The target was a DUF3168 domain-containing protein from Rhodobacterales, possibly a single domain of a longer chain. The site lay across its β-strands and adjoining loops, a surface that mixed hydrophobic, polar and charged side chains.

The target sequence was: MSSPATELQDAIEAAVRADAALMAIIAGIYDRVPDRPWGAANGYISFGPWDSVSQEGGCQAIEDVSLQLDAWSNRTGRAHCEEIMQRLRRIMGQVQTDRHPIVARGDPFSQVLRDPNGLTLHGVLRYEFQMERYDG

The starting binder was a nanobody (VHH) with the sequence: QVQLQESGGGLVQPGGSLRLSCAASGSISQILMMGWYRQTPGNQRELVATIESDGKINYADSLKGRFTISRENAENTVYLQMNSLKPEDTAIYYCKYFILLRGGDLADYWGQGTQVTVSS

This is the structural model for those sequences.
């Protein structure tokens, strides 16, 4: 059975794979990162932690879904990772779900970090969503 | 390993003020975001305010103008100044930190909560 969070993850994955410009600069988007994730693009996207919390005390079936995406780049400089992040922010602001509609989007946390070895950039994007949950 | 210590809660009359603080210690490479949440009985935690490492601040809409979040970078401490307190502000207040650990891992940490009670 599809949960709000599962539907959201599926919708995000589909939106990323449908974005030809984004797909041209990443090897893929992964729920489980493969052994060799970089590909020729020297970059990829992975799903980070998520959680889902139902609002209690109300009559409405609303879920607060927190979802993290991780953008990875080992190209020289910050431009590649920043472009992945820019396109992800656009997708996350526009993504829609059918069975469990998104009713609100929070402001995202969005930053690009350099890993300790100085070679890999890690873009962290966290979004908060409020979604209706339909038990059907 | 990161430890959070909250303080500043208590009982206050309507219209009064309180200042909450939360200090972080441990194996921290960088603090990415600090914030305050609150929880009333029977409800989930709700956002009060956050401040990001670049200075971006977000407030819950209903609390703008009465609550102010601030930070002191040298001591890894976040504050919540609460003015014009109302009975509906009665809740357990939790601090939350989003942290890059020295090993490179990202983690969220929550405080244990501090009670704020507003009543005459």
């Amino acid at each position: 059975m599809s949960s709000p969070a599962t539907e959201l993850q599926d919708a995000i994955e589909a939106a990323v794979r449908a974005d030809a410009a984004l797909m041209a600069i990443i090897a893929g988007i992964y729920d489980r990162v493969p052994d060799r994730p970089w590909g020729a693009a020297n970059g990829y996207i992975s799903f980070g932690p998520w959680d889902s919390v139902s609002q209690e005390g109300g009559c409405q079936a609303i879920e607060d879904v927190s979802l993290q995406l991780d953008a990875w780049s080992n190209r020289t400089g910050r431009a590649h990772c920043e472009e992945i992040m820019q396109r992800l922010r656009r997708i996350m602001g526009q993504v829609q779900t059918d069975r469990h509609p998104i009713v609100a989007r929070g402001d995202p946390f969005s930053q690009v970090l350099r890993d300790p070895n100085g070679l890999t950039l890690h873009g962290v994007l966290r979004y908060e969503f409020q979604m209706e949950r339909y038990d059907g | 390993q990161v430890q959070l210590q909250e303080s500043g809660g208590g009982l206050v009359q309507p219209g009064g003020s309180l200042r909450l603080s939360c200090a972080a210690s441990g194996s921290i490479s960088q603090i990415l975001m600090m914030g305050w949440y609150r929880q009333t009985p029977g409800n989930q935690r709700e956002l009060v305010a956050t401040i990001e490492s670049d200075g971006k601040i977000n407030y819950a809409d209903s609390l703008k103008g009465r609550f102010t979040i601030s930070r002191e970078n040298a001591e890894n401490t976040v504050y919540l100044q609460m003015n014009s307190l109302k009975p509906e502000d009665t809740a357990i207040y939790y601090c939350k930190y989003f942290i890059l650990l020295r090993g490179g891992d990202l983690a969220d940490y929550w405080g244990q909560g501090t009670q704020v009670t507003v009543s005459s």

All structures and outcomes described here were computed, and none was tested in the laboratory. Residues were numbered sequentially along each chain, not by an antibody scheme.

In the starting model, binder residues Leu32 and Met33 of CDR1, Glu52 of CDR2 and Phe98 of CDR3 gathered around target Phe109. Binder Ser53 hydrogen-bonded to target Gln111, and binder Asp108 formed a salt bridge with target Arg126. Each trial made one or more swaps in the current lead, the best binder design up to that point, and was judged against it.

Trial 1 made the swap Gly104Leu in CDR3, where the glycine only grazed target Pro116. The variant ranked lower and was discarded. It could not be placed on the target with confidence, perhaps because the loop needed the small size or backbone freedom of glycine.

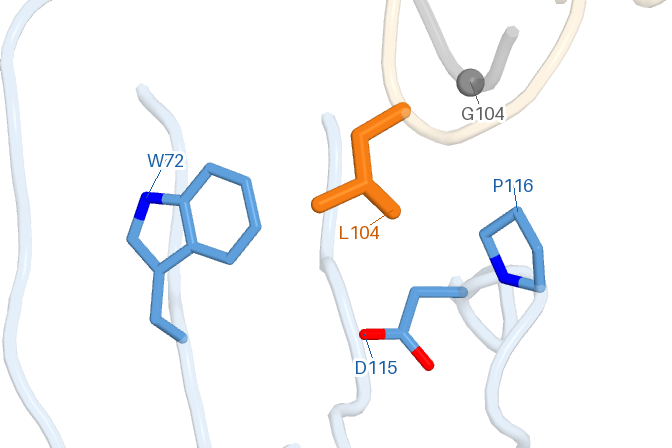
Gly104Leu overlaid on the earlier pose near target Trp72, Asp115 and Pro116, with the old residue in gray, the new side chain in orange and target residues in blue. Only one of the repeated predictions is pictured each time, with dashes for its possible hydrogen bonds; only those that persist from model to model count as bonds in the text.

Trial 2 introduced Asn58Arg/Asp105Asn. Asn58, in CDR2, had made marginal contact with target Asp107, while Asp105, in CDR3, had no consistent partner. The pair was predicted to be beneficial and became the current lead. Arg58 lay against target Asp107, formed a salt bridge with it and hydrogen-bonded to the backbone of target Pro108, whereas Asn105 remained unengaged. A long cationic side chain reaching an acidic loop was the likelier explanation, although neither swap was tested alone.

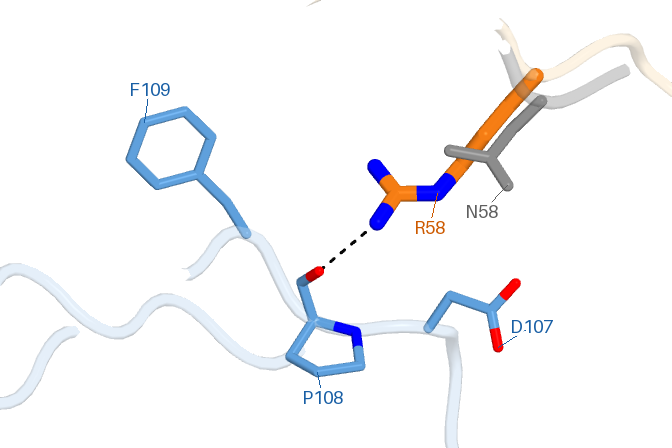
Asn58Arg with target Asp107, Pro108 and Phe109.

In trial 3, Glu52Gln replaced the CDR2 acid resting on target Phe109 with its amide. This design underperformed in silico and was not kept. Gln52 still rested on the same ring, so the contacts did not explain the decline.

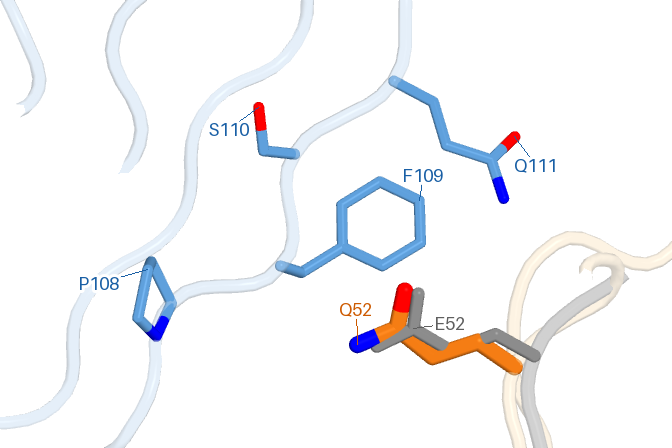
Glu52Gln beside target Pro108, Phe109, Ser110 and Gln111.

Trial 4 applied Gly104Leu to the current lead, in which the glycine still brushed target Pro116. The variant ranked far worse. Again no reliable binding mode emerged, suggesting that the swaps at positions 58 and 105 had not helped the loop to accommodate leucine.

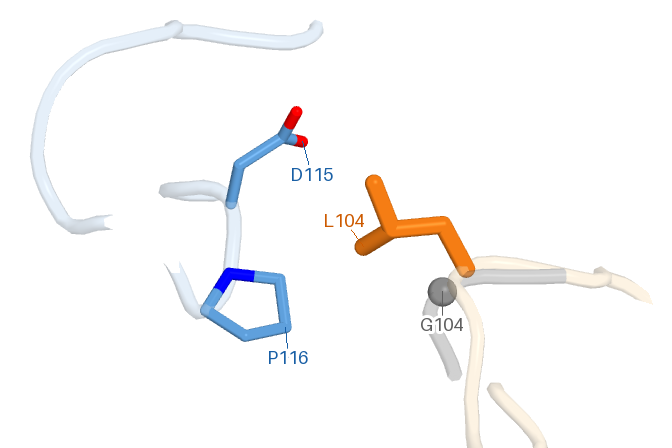
Gly104Leu near target Asp115 and Pro116.

Trial 5 altered the neighbouring CDR3 glycine, also at the fringe of target Pro116, through Gly103Ser. The swap was predicted to be neutral and was not carried forward. Ser103 made no persistent contact, so a small polar group here appeared to offer little and cost little.

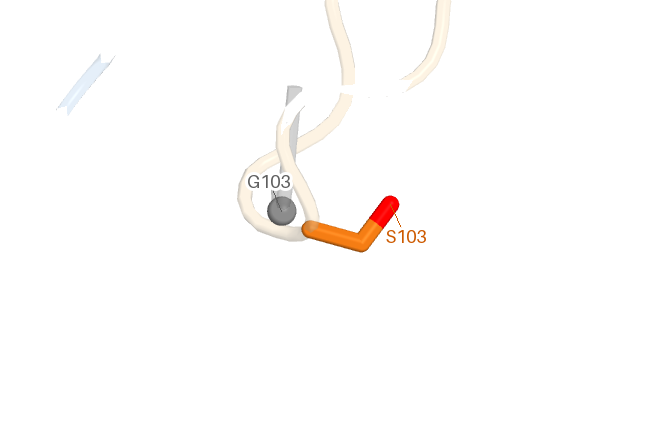
Gly103Ser, with no target residue near enough to be drawn.

In trial 6, Glu52Tyr put an aromatic ring where the glutamate had leaned on target Phe109. It was predicted to be strongly deleterious. The model found no dependable placement for the binder. Aromatic rings often pair well, but tyrosine may have been too bulky for a space shared with other binder side chains.

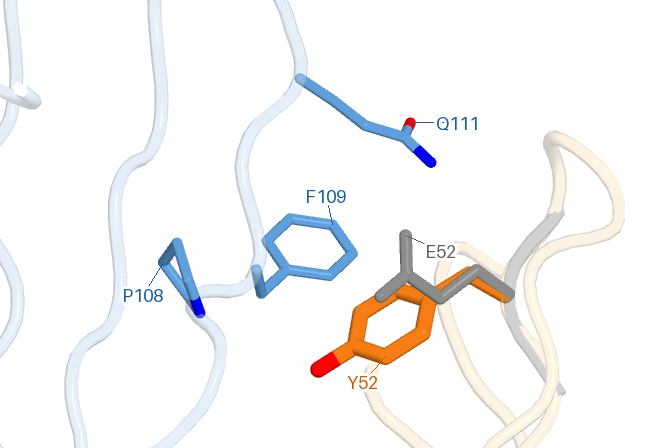
Glu52Tyr superimposed on the earlier pose, with target Pro108, Phe109 and Gln111.

Trial 7, Met33Gln/Gly104Leu, changed a CDR1 methionine in contact with target Phe109 and the glycine bordering target Pro116. The design ranked far lower, and its position on the target was uncertain. Glutamine might have weakened the hydrophobic contact, but Gly104Leu alone had already caused a large drop, so little could be concluded about position 33.

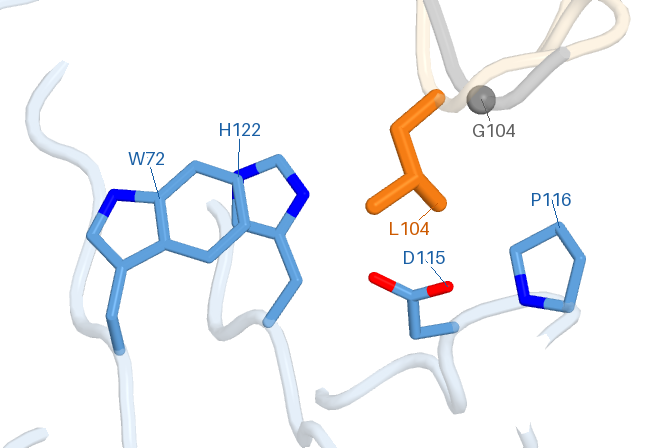
Gly104Leu among target Trp72, Asp115, Pro116 and His122.

Trial 8 tested Glu52Leu, exchanging the glutamate against target Phe109 for a branched hydrocarbon. The variant underperformed markedly in silico and had no well-defined pose. Hydrophobicity alone seemed not to satisfy this position, despite the neighbouring ring.

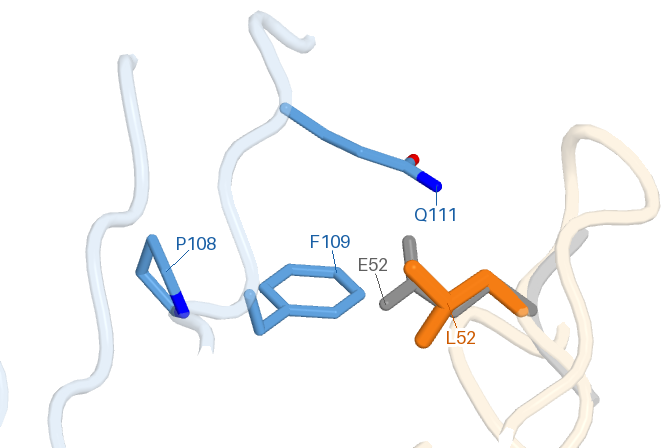
Glu52Leu laid onto the earlier pose, with target Pro108, Phe109 and Gln111.

In trial 9, Glu52Asn placed a short amide at the same contact with target Phe109. It ranked far worse, with no convincing arrangement of the complex. Of the replacements tried here, only glutamine had preserved a pose, which suggested a need for both the reach of glutamate and a polar tip.

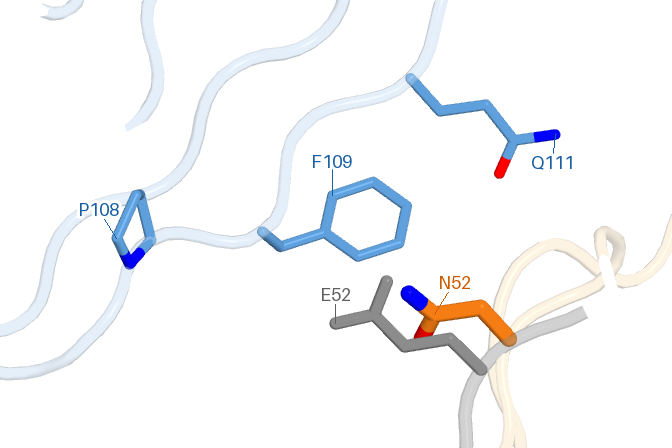
Glu52Asn next to target Pro108, Phe109 and Gln111.

Trial 10 made the swap Asp108Tyr at the CDR3 aspartate that was paired with target Arg126. The change was predicted to be highly deleterious, and the binder could no longer be positioned reliably. Tyrosine lacks the charge needed for a salt bridge, whose loss was a plausible cause, though added bulk may have contributed.

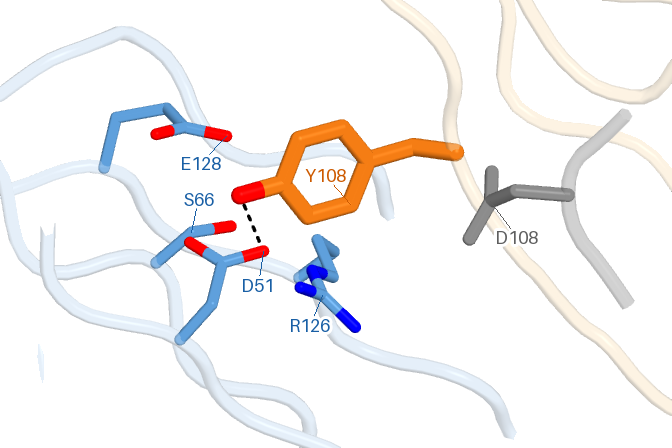
Asp108Tyr with target Asp51, Ser66, Arg126 and Glu128.

In trial 11, Phe98Met replaced the CDR3 ring that lay against target Phe109, Val124 and Arg126. The variant ranked far higher and became the current lead. Met98 retained contact with target Phe109 and Arg126, but not Val124, and the binder shifted on the site. Binder Glu52 gained a hydrogen bond to target Gln111, the backbone of binder Gly104 bonded to target Gln68, and binder Asn105 settled against target Pro49. The slimmer, more flexible methionine probably preserved hydrophobic packing while letting the surrounding loops seat more favourably.

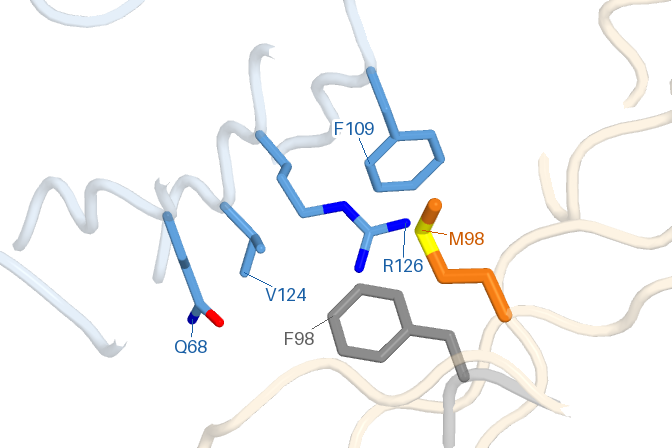
Phe98Met among target Gln68, Phe109, Val124 and Arg126.

Trial 12 introduced Gly104Arg/Leu106Tyr in CDR3. Both original residues hydrogen-bonded through their backbones to target Gln68, and Leu106 also nestled against target Gln68, Val124 and Arg126. The pair ranked far lower and yielded no trustworthy pose. Larger side chains may have displaced this closely fitted stretch of backbone, although the effect could not be assigned to either swap.

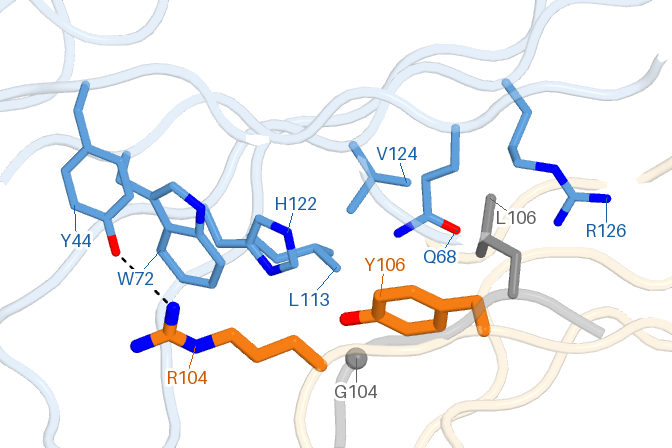
Gly104Arg/Leu106Tyr with target residues including Gln68, Trp72, His122, Val124 and Arg126.

Trial 13, Ser53Leu/Leu100Val, changed the CDR2 serine bonded to target Gln111 and a CDR3 leucine that scarcely reached target Leu113. The design underperformed severely in silico. Its binding mode was unresolved, possibly because leucine lacked the small hydrogen-bonding side chain of serine, but a contribution from Val100 could not be excluded.

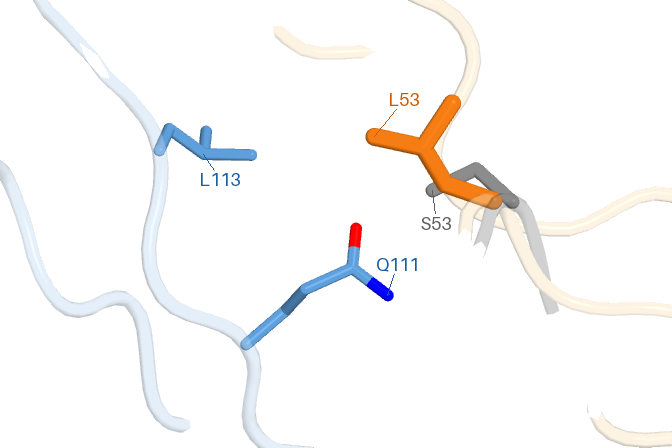
Ser53Leu beside target Gln111 and Leu113.

In trial 14, Leu100Phe/Asp108Met altered the same leucine at the edge of target Leu113, along with the aspartate bridging to target Arg126. The combination was predicted to be strongly deleterious, and no reliable complex was obtained. As in trial 10, removal of the negative charge was a likely factor, though here it was confounded with the larger ring at position 100.

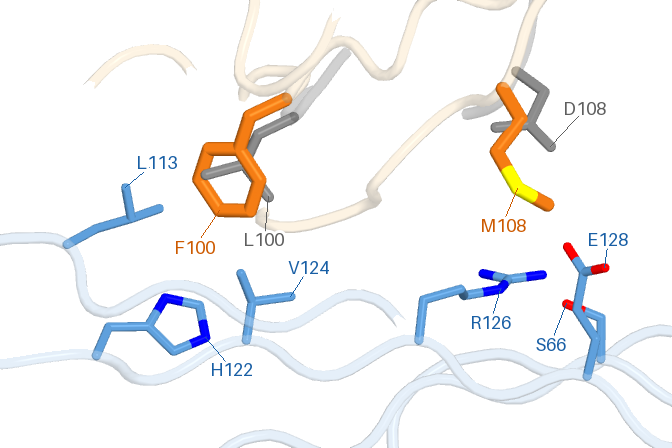
Leu100Phe/Asp108Met with target residues including Leu113, Val124, Arg126 and Glu128.

Trial 15 tested Glu52Leu/Asp108Trp. Glu52 now engaged both Phe109 and Gln111 of the target, and Asp108 held its salt bridge to target Arg126. The variant ranked far worse and lacked a settled pose. Neither hydrophobic replacement could reproduce the polar interactions of a carboxylate, a reading consistent with the earlier single swaps at both positions.

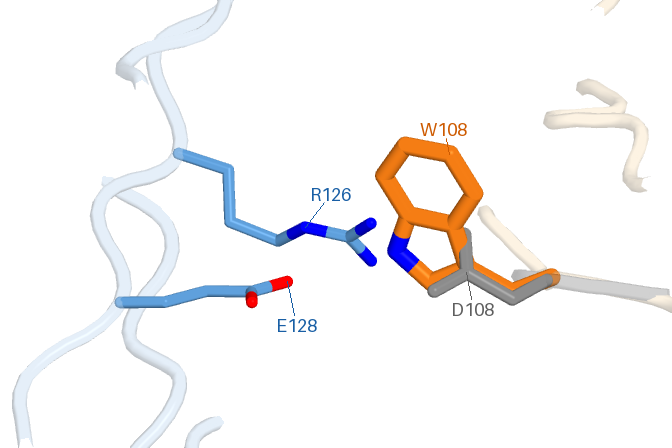
Asp108Trp overlaid on the earlier pose, near target Arg126 and Glu128.

Trial 16, Ser53Tyr/Met98Glu, replaced the serine bonded to target Gln111 and the methionine touching target Phe109 and Arg126. It ranked far below the current lead, with no credible placement. Glutamate could in principle have paired with the arginine, but burying a charge beside phenylalanine may have been costly, as may crowding position 53 with tyrosine.

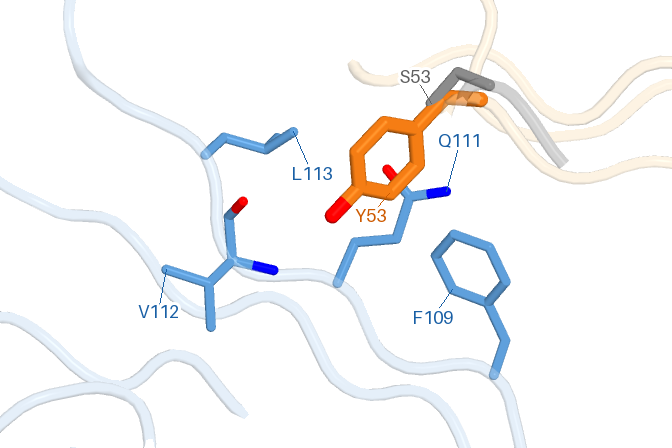
Ser53Tyr superimposed on the earlier pose, with target Phe109, Gln111, Val112 and Leu113.

In trial 17, Leu32Tyr enlarged a CDR1 residue that contacted target Phe109 and Leu113 and hydrogen-bonded through its backbone to target Gln111. The swap was predicted to be highly deleterious. The orientation of the binder became uncertain, suggesting that a rigid, hydroxyl-bearing ring fitted this hydrophobic patch less well than leucine.

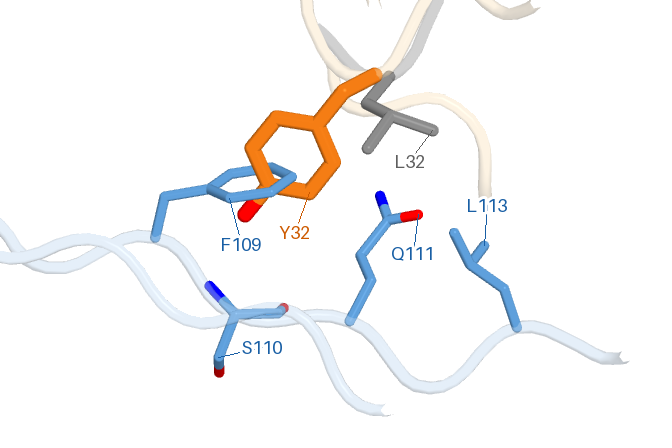
Leu32Tyr laid onto the earlier pose, with target Phe109, Ser110, Gln111 and Leu113.

Trial 18 introduced Glu52Gln/Lys56Arg in CDR2. Glu52 had rested on target Phe109 and bonded to target Gln111, whereas Lys56 had no lasting contact. The pair outperformed the current lead in silico and replaced it. Gln52 kept the contacts of the glutamate, and both it and Arg56 hydrogen-bonded to the backbone of target Ser110. Elsewhere, binder Gln44 gained a hydrogen bond to target Gln55, and binder Asp54 came against target Gln111. Amide and guanidinium groups donate hydrogen bonds, which probably suited the accessible backbone of this strand. Because Glu52Gln alone had ranked lower in trial 3, the gain may have depended on Arg56, on the pose adopted after Phe98Met, or on both.

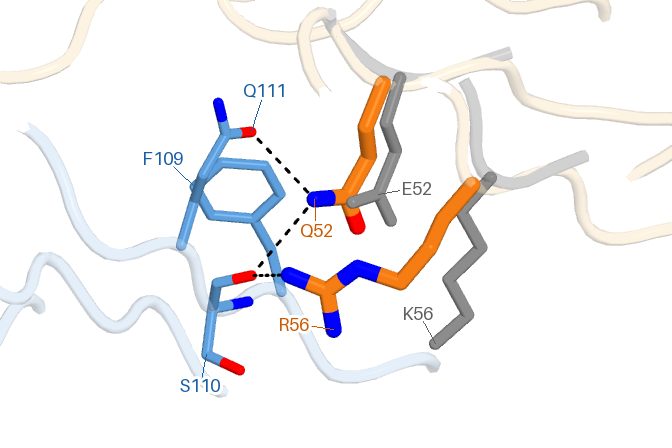
Glu52Gln/Lys56Arg with target Phe109, Ser110 and Gln111.

The best design overall carried Glu52Gln/Lys56Arg/Asn58Arg/Phe98Met/Asp105Asn. It ranked far better than the starting nanobody, and its interface was predicted with confidence.

Its sequence was: QVQLQESGGGLVQPGGSLRLSCAASGSISQILMMGWYRQTPGNQRELVATIQSDGRIRYADSLKGRFTISRENAENTVYLQMNSLKPEDTAIYYCKYMILLRGGNLADYWGQGTQVTVSS

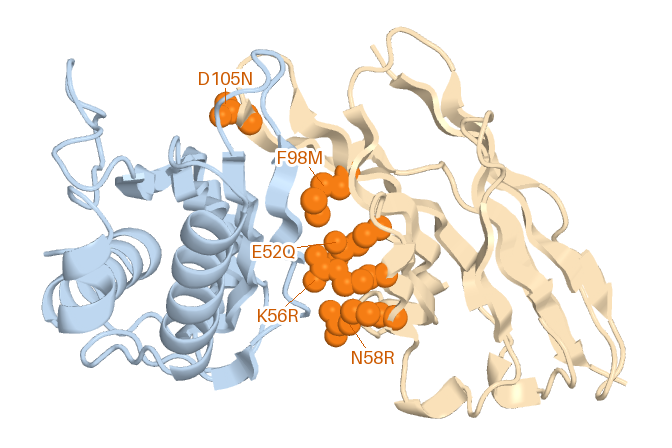
The whole final complex, with the target in pale blue, the binder in pale orange and the side chains that differ from the start as orange spheres.

Taken together, the predictions favoured a binder that covered the hydrophobic centre of the site with non-aromatic side chains: Leu32, Met33 and Met98 around target Phe109, and Leu106 over target Val124. Methionine was much preferred to phenylalanine at binder position 98, and leucine to tyrosine at position 32. Around this centre they favoured complementary charges, with binder Arg58 facing target Asp107 and binder Asp108 facing target Arg126. Target Ser110 and Gln111 were best matched by a polar CDR2, with a small serine at position 53 and a long polar residue at position 52, either glutamate or, in the best design, glutamine accompanied by Arg56. In CDR3, Gly104 was best retained, its backbone and that of Leu106 bonding to target Gln68.

The predictions argued against enlarging binder Gly104, removing the acid at position 108, or placing a short or hydrophobic residue at position 52. Bulk at positions 53 and 106 and a negative charge at position 98 were also disfavoured, although only paired swaps tested them. Every trial that added an aromatic ring ranked far lower, so the modelled preference of this target was for flexible, moderately sized hydrophobic groups surrounded by well-matched polar partners.